# Fitting an antibody around a tryptophan on a MazG-domain protein

A tryptophan stands where a loop runs into a helix on the target, an NTP pyrophosphohydrolase MazG putative catalytic core domain-containing protein from unclassified Lentisphaerota. Its indole ring offers broad nonpolar faces and a hydrogen-bond donor to the binder, an antibody Fv. All structures and outcomes here are computed, and none has been checked by experiment.

Target sequence: MKTTAKQTARETYETRQREIAAMLDFLKCELEAHAEKAKADGLHWGHVGDLAHIRENLKETLVFAMGGRDEEVAGKMIEDAVADAMTGTAKRN

Starting design: VH: EVKLEESGGGLVQPGGSMKLSCVASGITFTEYATSWVRQSPEKGLEWVAEIFPKALGGATHYAASVKGRFTISRDDSKSSVYLQMNNLRPEDTGIYYCTTRHVDKLYLNYWGQGTSLTVSS VL: DIVLTQSPASLAVSLGQRATISCRASESLLSSHLILLNWFQQRPGQPPKLLIYAASNLKSGVPARFSGSGSGTDFSLNIHPMEEDDTAMYFCQQLKSAVQTFGGGTKLEIK

Structure prediction before any mutation:
């Protein structure tokens, strides 16, 4: 099985997709742990600031992933989509 | 224009009760946490209580001097925050400010003009 | 509770000179990457107004002659050059704890 830097472009692409999916799962676990710690400590602005920082990093990552668009336009699209998800769409699980 | 308007202050006897209200306009209220801060010549600025938005679990916190006597609450449909104050003491006398802070943009901080509370026999 | 000790309690500074206000915390105000200390200005008859957040970040619209510095437990607010409009009370605030606190305030006036 190939596991080295001699992978084809397609194999490298597929490997990165799996790695990113794993990172998203890990981030979800870390956010759950962060929420548990915030509850245990009593929520304060340190916890809120951590989330604000993570949120901004995720927005920057999404702007990059939406390549081919003006950054300001992509940023607005992201904020609109988040707002729509928060204001009235049916809640998942 | 952002505006926070406090109301409900006045004169009350020790042991009495009072409810303060704060109505916000010009902001997306659900993105802000709201605090009550009081001011007196003897103690300066004193943080009293805070309530976080529902998205952050609606967490509330109180200063030790008011815990058990004061209750902070919010009504997002009215863009309003309330402070129910029971068993008032002379040391609760002061100007009560409503203040907000955005949960993501920490530099977005607004204050009302304050409402005066006097607890005196 | 986290105690914030401001010094001096009162300060008179000549126009054009430097004013320095100190705030010391009873424990570190660092949470992850944020220093949870703010500076407020309160002119007579007005509510407090945010000047500096996270120890050193100047709020938009605040003149560049204001600056904040420090880390851990020792913080300073600097005003240079001092102008007439800067006559006010100045307060530090900590947000590190769920129970927030303010410093005792510093009265700043023109000498």

Binder residues carry H: for the heavy chain or L: for the light chain, and target residues have no prefix. Numbering is sequential along each chain.

At the start, the tryptophan, W45, is surrounded by H:A33, H:E50, H:F52, H:R101, H:L106, L:L36 and L:L95. Nearby, L43 and V48 offer nonpolar surface, while H44 and D50 offer polar partners.

## Trial 1. H:33 and H:55

The substitutions are A to G at position H:33 and A to I at position H:55. H:A33 rests against W45, while H:A55 has no lasting contact. If tested, the pair should come out ahead of the starting design, and both are carried forward.

H:G33 only grazes W45, and H:I55 brushes M86. H:V103 gains contact with W45, while L:L34 leaves G49. Removing a methyl group may let the indole settle differently, though this trial does not separate the two changes.

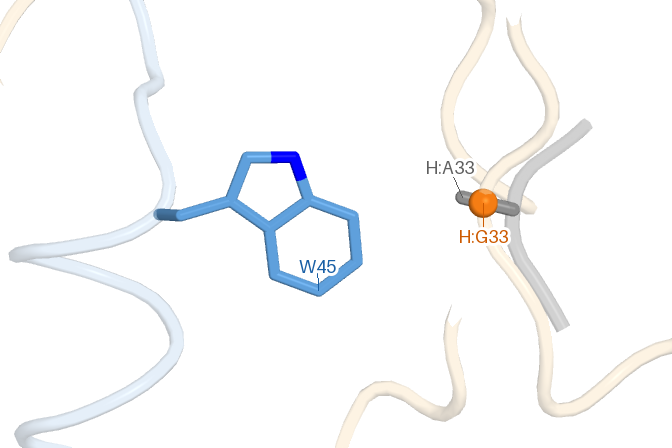
A to G at H:33 beside W45, with the old side chain gray, the new one orange and target residues blue. These views use one predicted model apiece and draw its polar contacts as dashes; some don't hold up in repeat predictions, and the text doesn't count them.

## Trial 2. L:95 and L:97

This trial makes L to K at position L:95, which lies against W45, and S to I at position L:97, which skims H44. The predicted effect on binding, judged against the best design so far, is a large reduction. Neither is kept.

No reliable bound arrangement emerges. Burying a lysine charge beside the indole is a plausible cause, but the isoleucine may contribute.

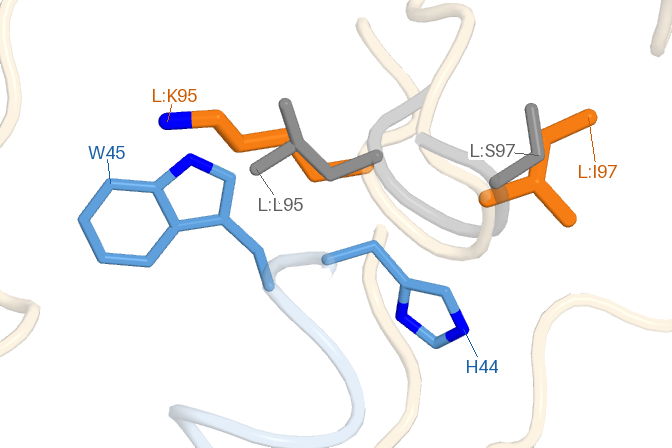
L to K at L:95 and S to I at L:97, with H44 and W45.

## Trial 3. H:103, H:106 and L:97

Here V to Q at position H:103 joins L to F at position H:106 and S to A at position L:97. The valine touches W45 and V48, the leucine touches W45, and the serine grazes H44. Modelled with the target, the variant seems a far weaker binder and is set aside.

Its placement is uncertain. A polar amide may suit the valine's nonpolar surroundings poorly, but no single substitution can be blamed from this trial.

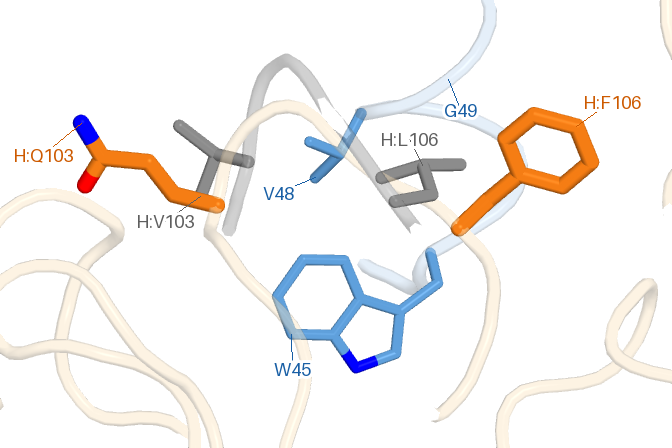
L to F at H:106 and V to Q at H:103, with W45, V48 and G49.

## Trial 4. L:31 and L:100

The substitutions are S to Y at position L:31, which lightly touches H44, G46 and D50, and Q to L at position L:100, which brushes W45. If tested, the pair should fall far behind the best design so far, so it is dropped.

The model cannot place this binder with confidence. Tyrosine may be too long for the space, or the glutamine may help support its own loop.

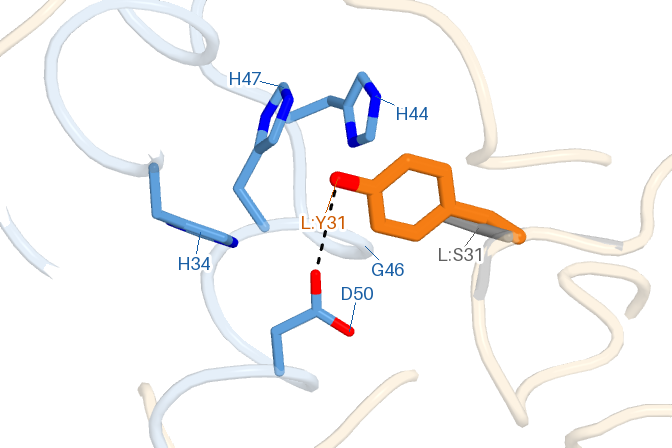
S to Y at L:31, with H44, G46, H47 and D50.

## Trial 5. L:95

The lone substitution is L to F at position L:95, in CDR-L3 against W45. The expected effect on binding is a large reduction, and leucine stays.

There is no dependable complex to inspect. Phenylalanine is also nonpolar, so the likely difficulty is shape: a rigid ring may not fit where a smaller, branched side chain does.

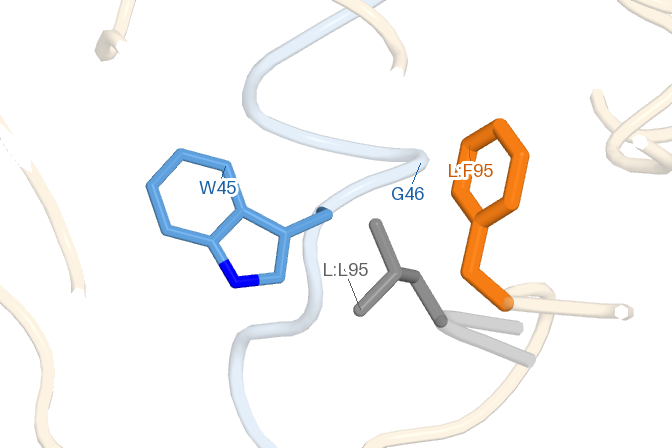
L to F at L:95, with W45 and G46.

## Trial 6. H:103

This trial makes V to N at position H:103, where CDR-H3 meets W45 and V48. In the modelled complex, the variant appears to bind far more weakly, so valine remains.

No convincing binding geometry is found. Asparagine is close to valine in size but polar. Together with the glutamine of trial 3, this suggests that the position needs a nonpolar side chain.

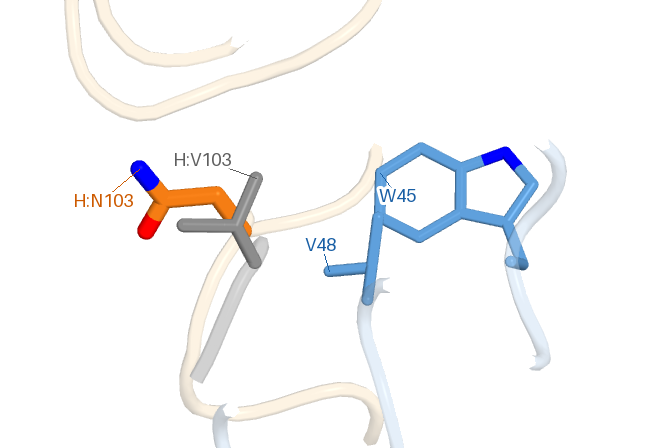
V to N at H:103, with W45 and V48.

## Trial 7. L:31

The substitution is S to H at position L:31, where serine only just reaches H44, G46 and D50. If tested, it should finish ahead of the best design so far, and it is adopted.

L:H31 lies against H44 and G46 and forms hydrogen bonds to D50 and the G46 backbone. L:A98 also gains contact with G42. Glycine leaves its backbone accessible, and histidine seems to have the reach and polarity to use it without tyrosine's length.

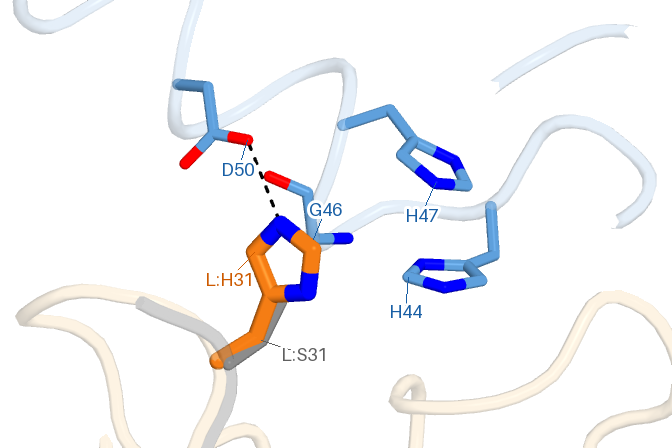
S to H at L:31, with H44, G46, H47 and D50.

## Trial 8. H:52 and L:32

Here F to W at position H:52 accompanies S to A at position L:32. The phenylalanine spans L43, H44, W45 and V48, and the serine hydrogen-bonds to D50. The computed effect on binding is a large reduction, and both are discarded.

The new contacts cannot be read reliably. Tryptophan may crowd a closely fitted site, and alanine lacks the bonding hydroxyl. Either could account for the loss.

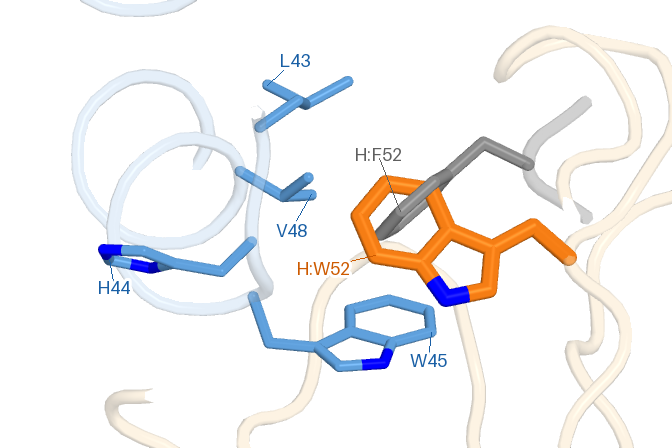
F to W at H:52, with L43, H44, W45 and V48.

## Trial 9. H:33 and L:97

The substitutions are G to E at position H:33 and S to T at position L:97, whose residues graze W45 and H44 respectively. Modelled with the target, the variant seems a weaker binder and is not retained.

L:T97 still only skims H44. H:E33 presses on W45, but H:E50 and H:V103 lose their packing against that ring, and H:F52 leaves H44. The glutamate probably gains its contact by disturbing its neighbours.

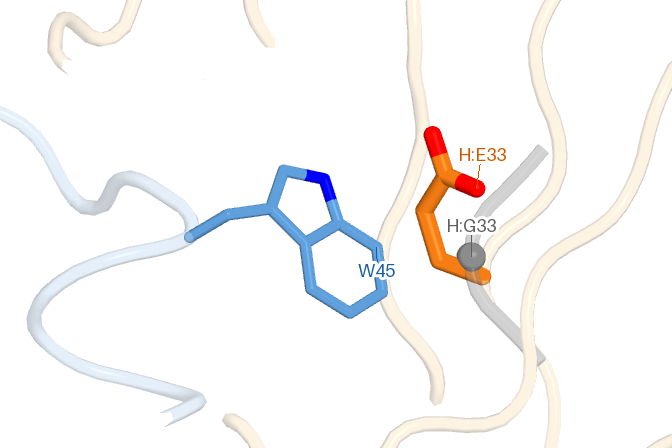
G to E at H:33, with W45.

## Trial 10. H:101 and H:106

This trial makes R to L at position H:101 and L to F at position H:106, both against W45. If tested, the pair should come out ahead of the best design so far. Both are carried forward.

H:L101 keeps the W45 contact, while H:F106 covers W45, V48 and G49. H:D104 now meets A52, and L:A98 slips from G42. The gain may come from broader aromatic packing, from removing a charge beside the indole, or both. Phenylalanine's presence here also points toward H:Q103 as the trouble in trial 3.

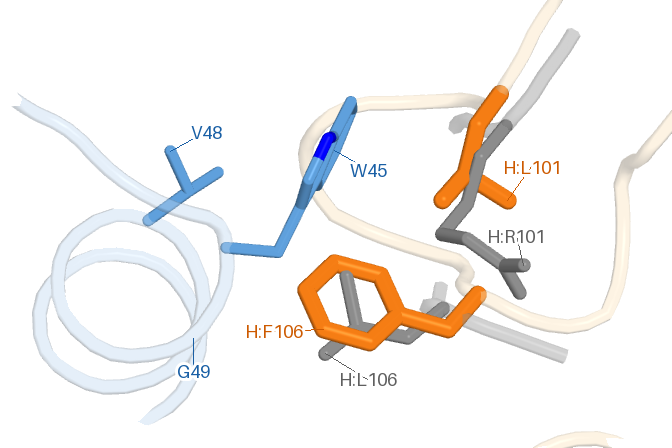
L to F at H:106 and R to L at H:101, with W45, V48 and G49.

## Trial 11. L:33 and L:36

Here H to Y at position L:33 joins L to I at position L:36. The histidine by now has no persistent contact, while the leucine touches W45 and G46. The predicted effect on binding is a reduction, and neither is kept.

L:Y33 reaches H53, but L:I36 holds only G46. Moving the side-chain branch nearer the backbone may cost a W45 contact that the tyrosine cannot repay.

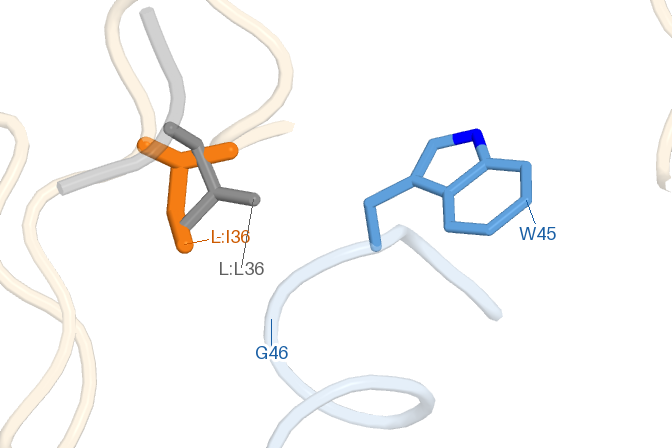
L to I at L:36, with W45 and G46.

## Trial 12. L:31

The substitution H to S at position L:31 restores the starting residue where histidine engages H44, G46 and D50. In the modelled complex, the variant appears to bind more weakly, so histidine stays.

Serine makes only glancing contact, the histidine's hydrogen bonds disappear, and L:L36 loses G46. This supports the reading of trial 7.

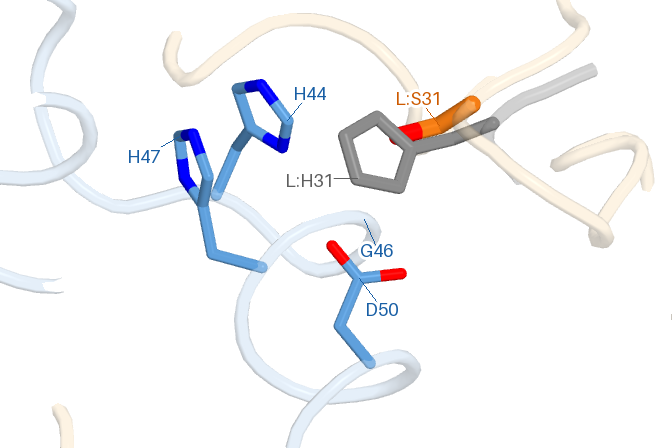
H to S at L:31, with H44, G46, H47 and D50.

## Trial 13. H:102, L:96 and L:97

The substitutions are H to Q at position H:102, K to R at position L:96 and S to T at position L:97. The histidine grazes W45, the lysine's backbone hydrogen-bonds to H44, and the serine brushes H44. If tested, the set should come out about level with the best design so far, which stands.

All three positions keep their contacts, and L:A98 regains G42. A bond made through the backbone probably depends little on the side chain.

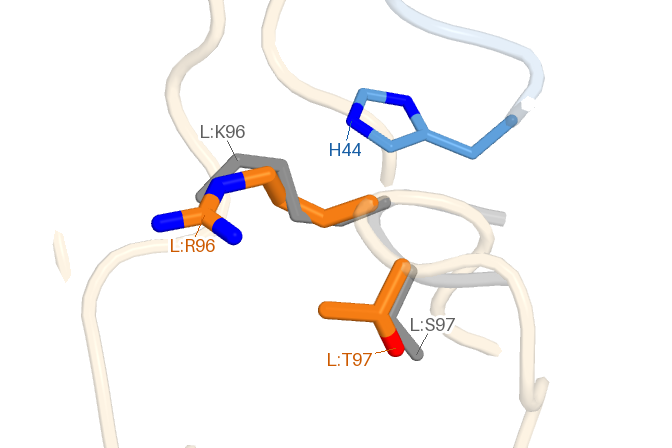
K to R at L:96 and S to T at L:97, with H44.

## Trial 14. L:32 and L:98

This trial makes S to H at position L:32, a hydrogen-bond partner of D50, and A to S at position L:98, which skims G42, L43 and H44. The expected effect on binding is roughly neutral, and neither is adopted.

L:H32 preserves the bond to D50, and L:S98 stays peripheral. The bond may matter more than which residue supplies it.

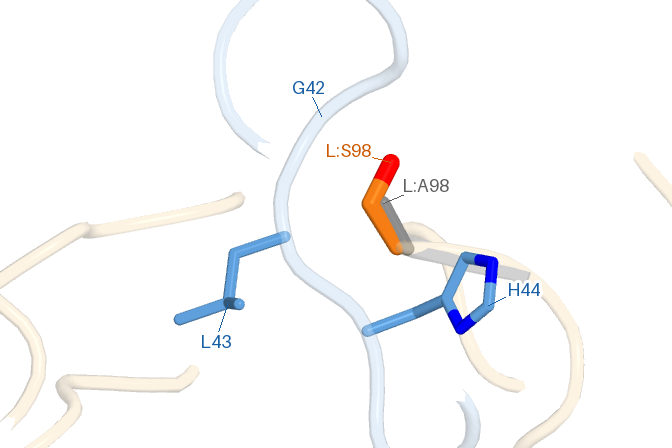
A to S at L:98, with G42, L43 and H44.

## Trial 15. H:55

The substitution I to A at position H:55 shortens a side chain that brushes M86. Modelled with the target, the variant seems little different as a binder, and isoleucine remains.

Alanine loses the M86 contact at little apparent cost, suggesting that the gain in trial 1 comes mainly from H:G33.

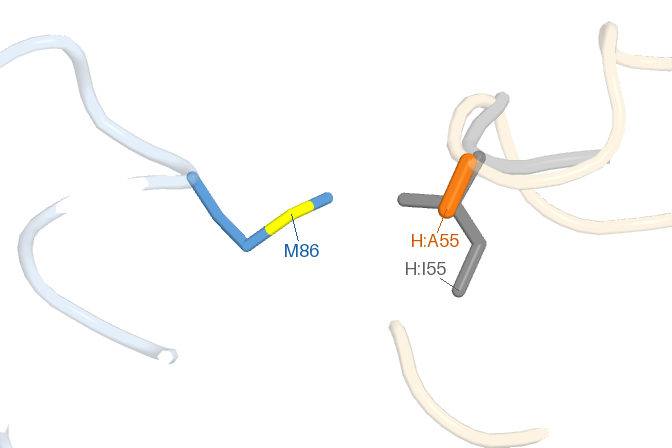
I to A at H:55, with M86.

## Trial 16. H:56, H:107 and L:97

Here L to F at position H:56 joins Y to E at position H:107 and S to Q at position L:97. The leucine touches V48, the tyrosine has no stable contact, and the serine grazes H44. If tested, the set should finish ahead of the best design so far, and all three are kept.

H:F56 spreads across L43, V48 and L51, while the other two gain no contacts. Fuller coverage of this nonpolar patch is the likeliest reason, although that substitution is not isolated.

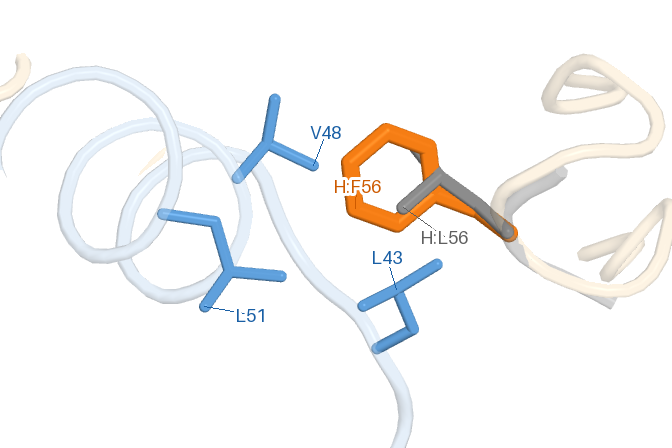
L to F at H:56, with L43, V48 and L51.

## Trial 17. H:56

The substitution is F to W at position H:56, against L43, V48 and L51. The computed effect on binding is a reduction, so phenylalanine stays.

Tryptophan touches the same residues, so the contacts do not explain the loss. Its larger ring may fit less comfortably.

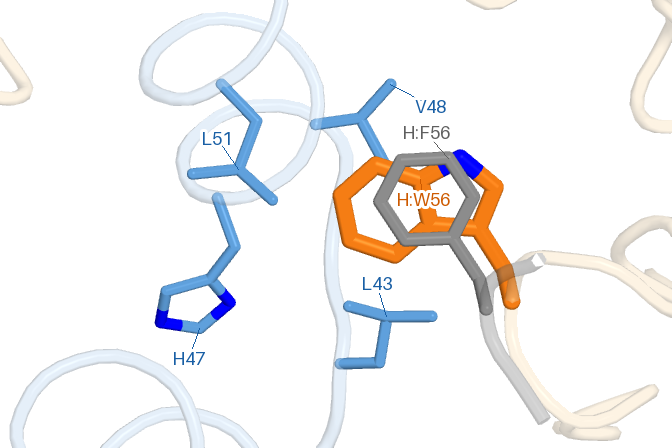
F to W at H:56, with L43, H47, V48 and L51.

## The resulting design and what the target wants

The overall best is the design from trial 16, predicted to bind far better than the start and with a confidently modelled interface. It carries the new residues H:G33, H:I55, H:F56, H:L101, H:F106, H:E107, L:H31 and L:Q97.

Final design: VH: EVKLEESGGGLVQPGGSMKLSCVASGITFTEYGTSWVRQSPEKGLEWVAEIFPKIFGGATHYAASVKGRFTISRDDSKSSVYLQMNNLRPEDTGIYYCTTLHVDKFELNYWGQGTSLTVSS VL: DIVLTQSPASLAVSLGQRATISCRASESLLHSHLILLNWFQQRPGQPPKLLIYAASNLKSGVPARFSGSGSGTDFSLNIHPMEEDDTAMYFCQQLKQAVQTFGGGTKLEIK

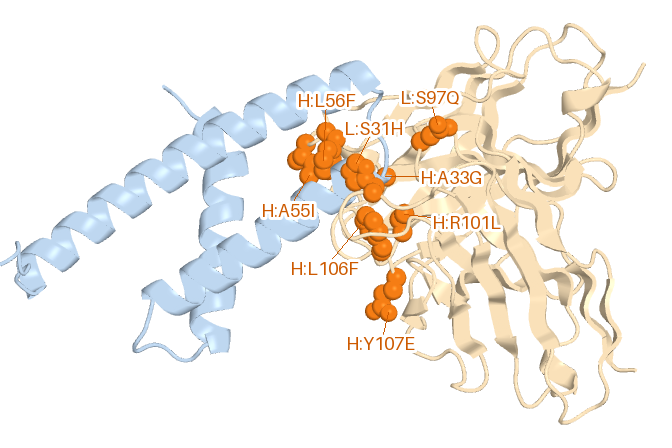
The whole final complex, with the target pale blue, the binder pale orange and side chains that differ from the start as orange spheres.

The predictions favor a close, largely nonpolar enclosure for W45. It uses aliphatic side chains at H:101, H:103, L:36 and L:95, phenylalanines at H:52 and H:106, a hydrogen bond from H:E50, and glycine at H:33 to leave room. A further phenylalanine at H:56 covers L43, V48 and L51.

On the polar side, they favor histidine at L:31 for G46 and D50, and a hydrogen-bonding side chain at L:32. The target's loop is held by H:H61 and the backbone of L:96, while H:55 and L:98 appear to matter little.

The clearest changes to avoid are a polar amide at H:103, phenylalanine at L:95 and tryptophan at H:56. Lysine at L:95, glutamate at H:33, tryptophan at H:52, tyrosine at L:31 and isoleucine at L:36 are also suspect, although each appears only alongside another substitution.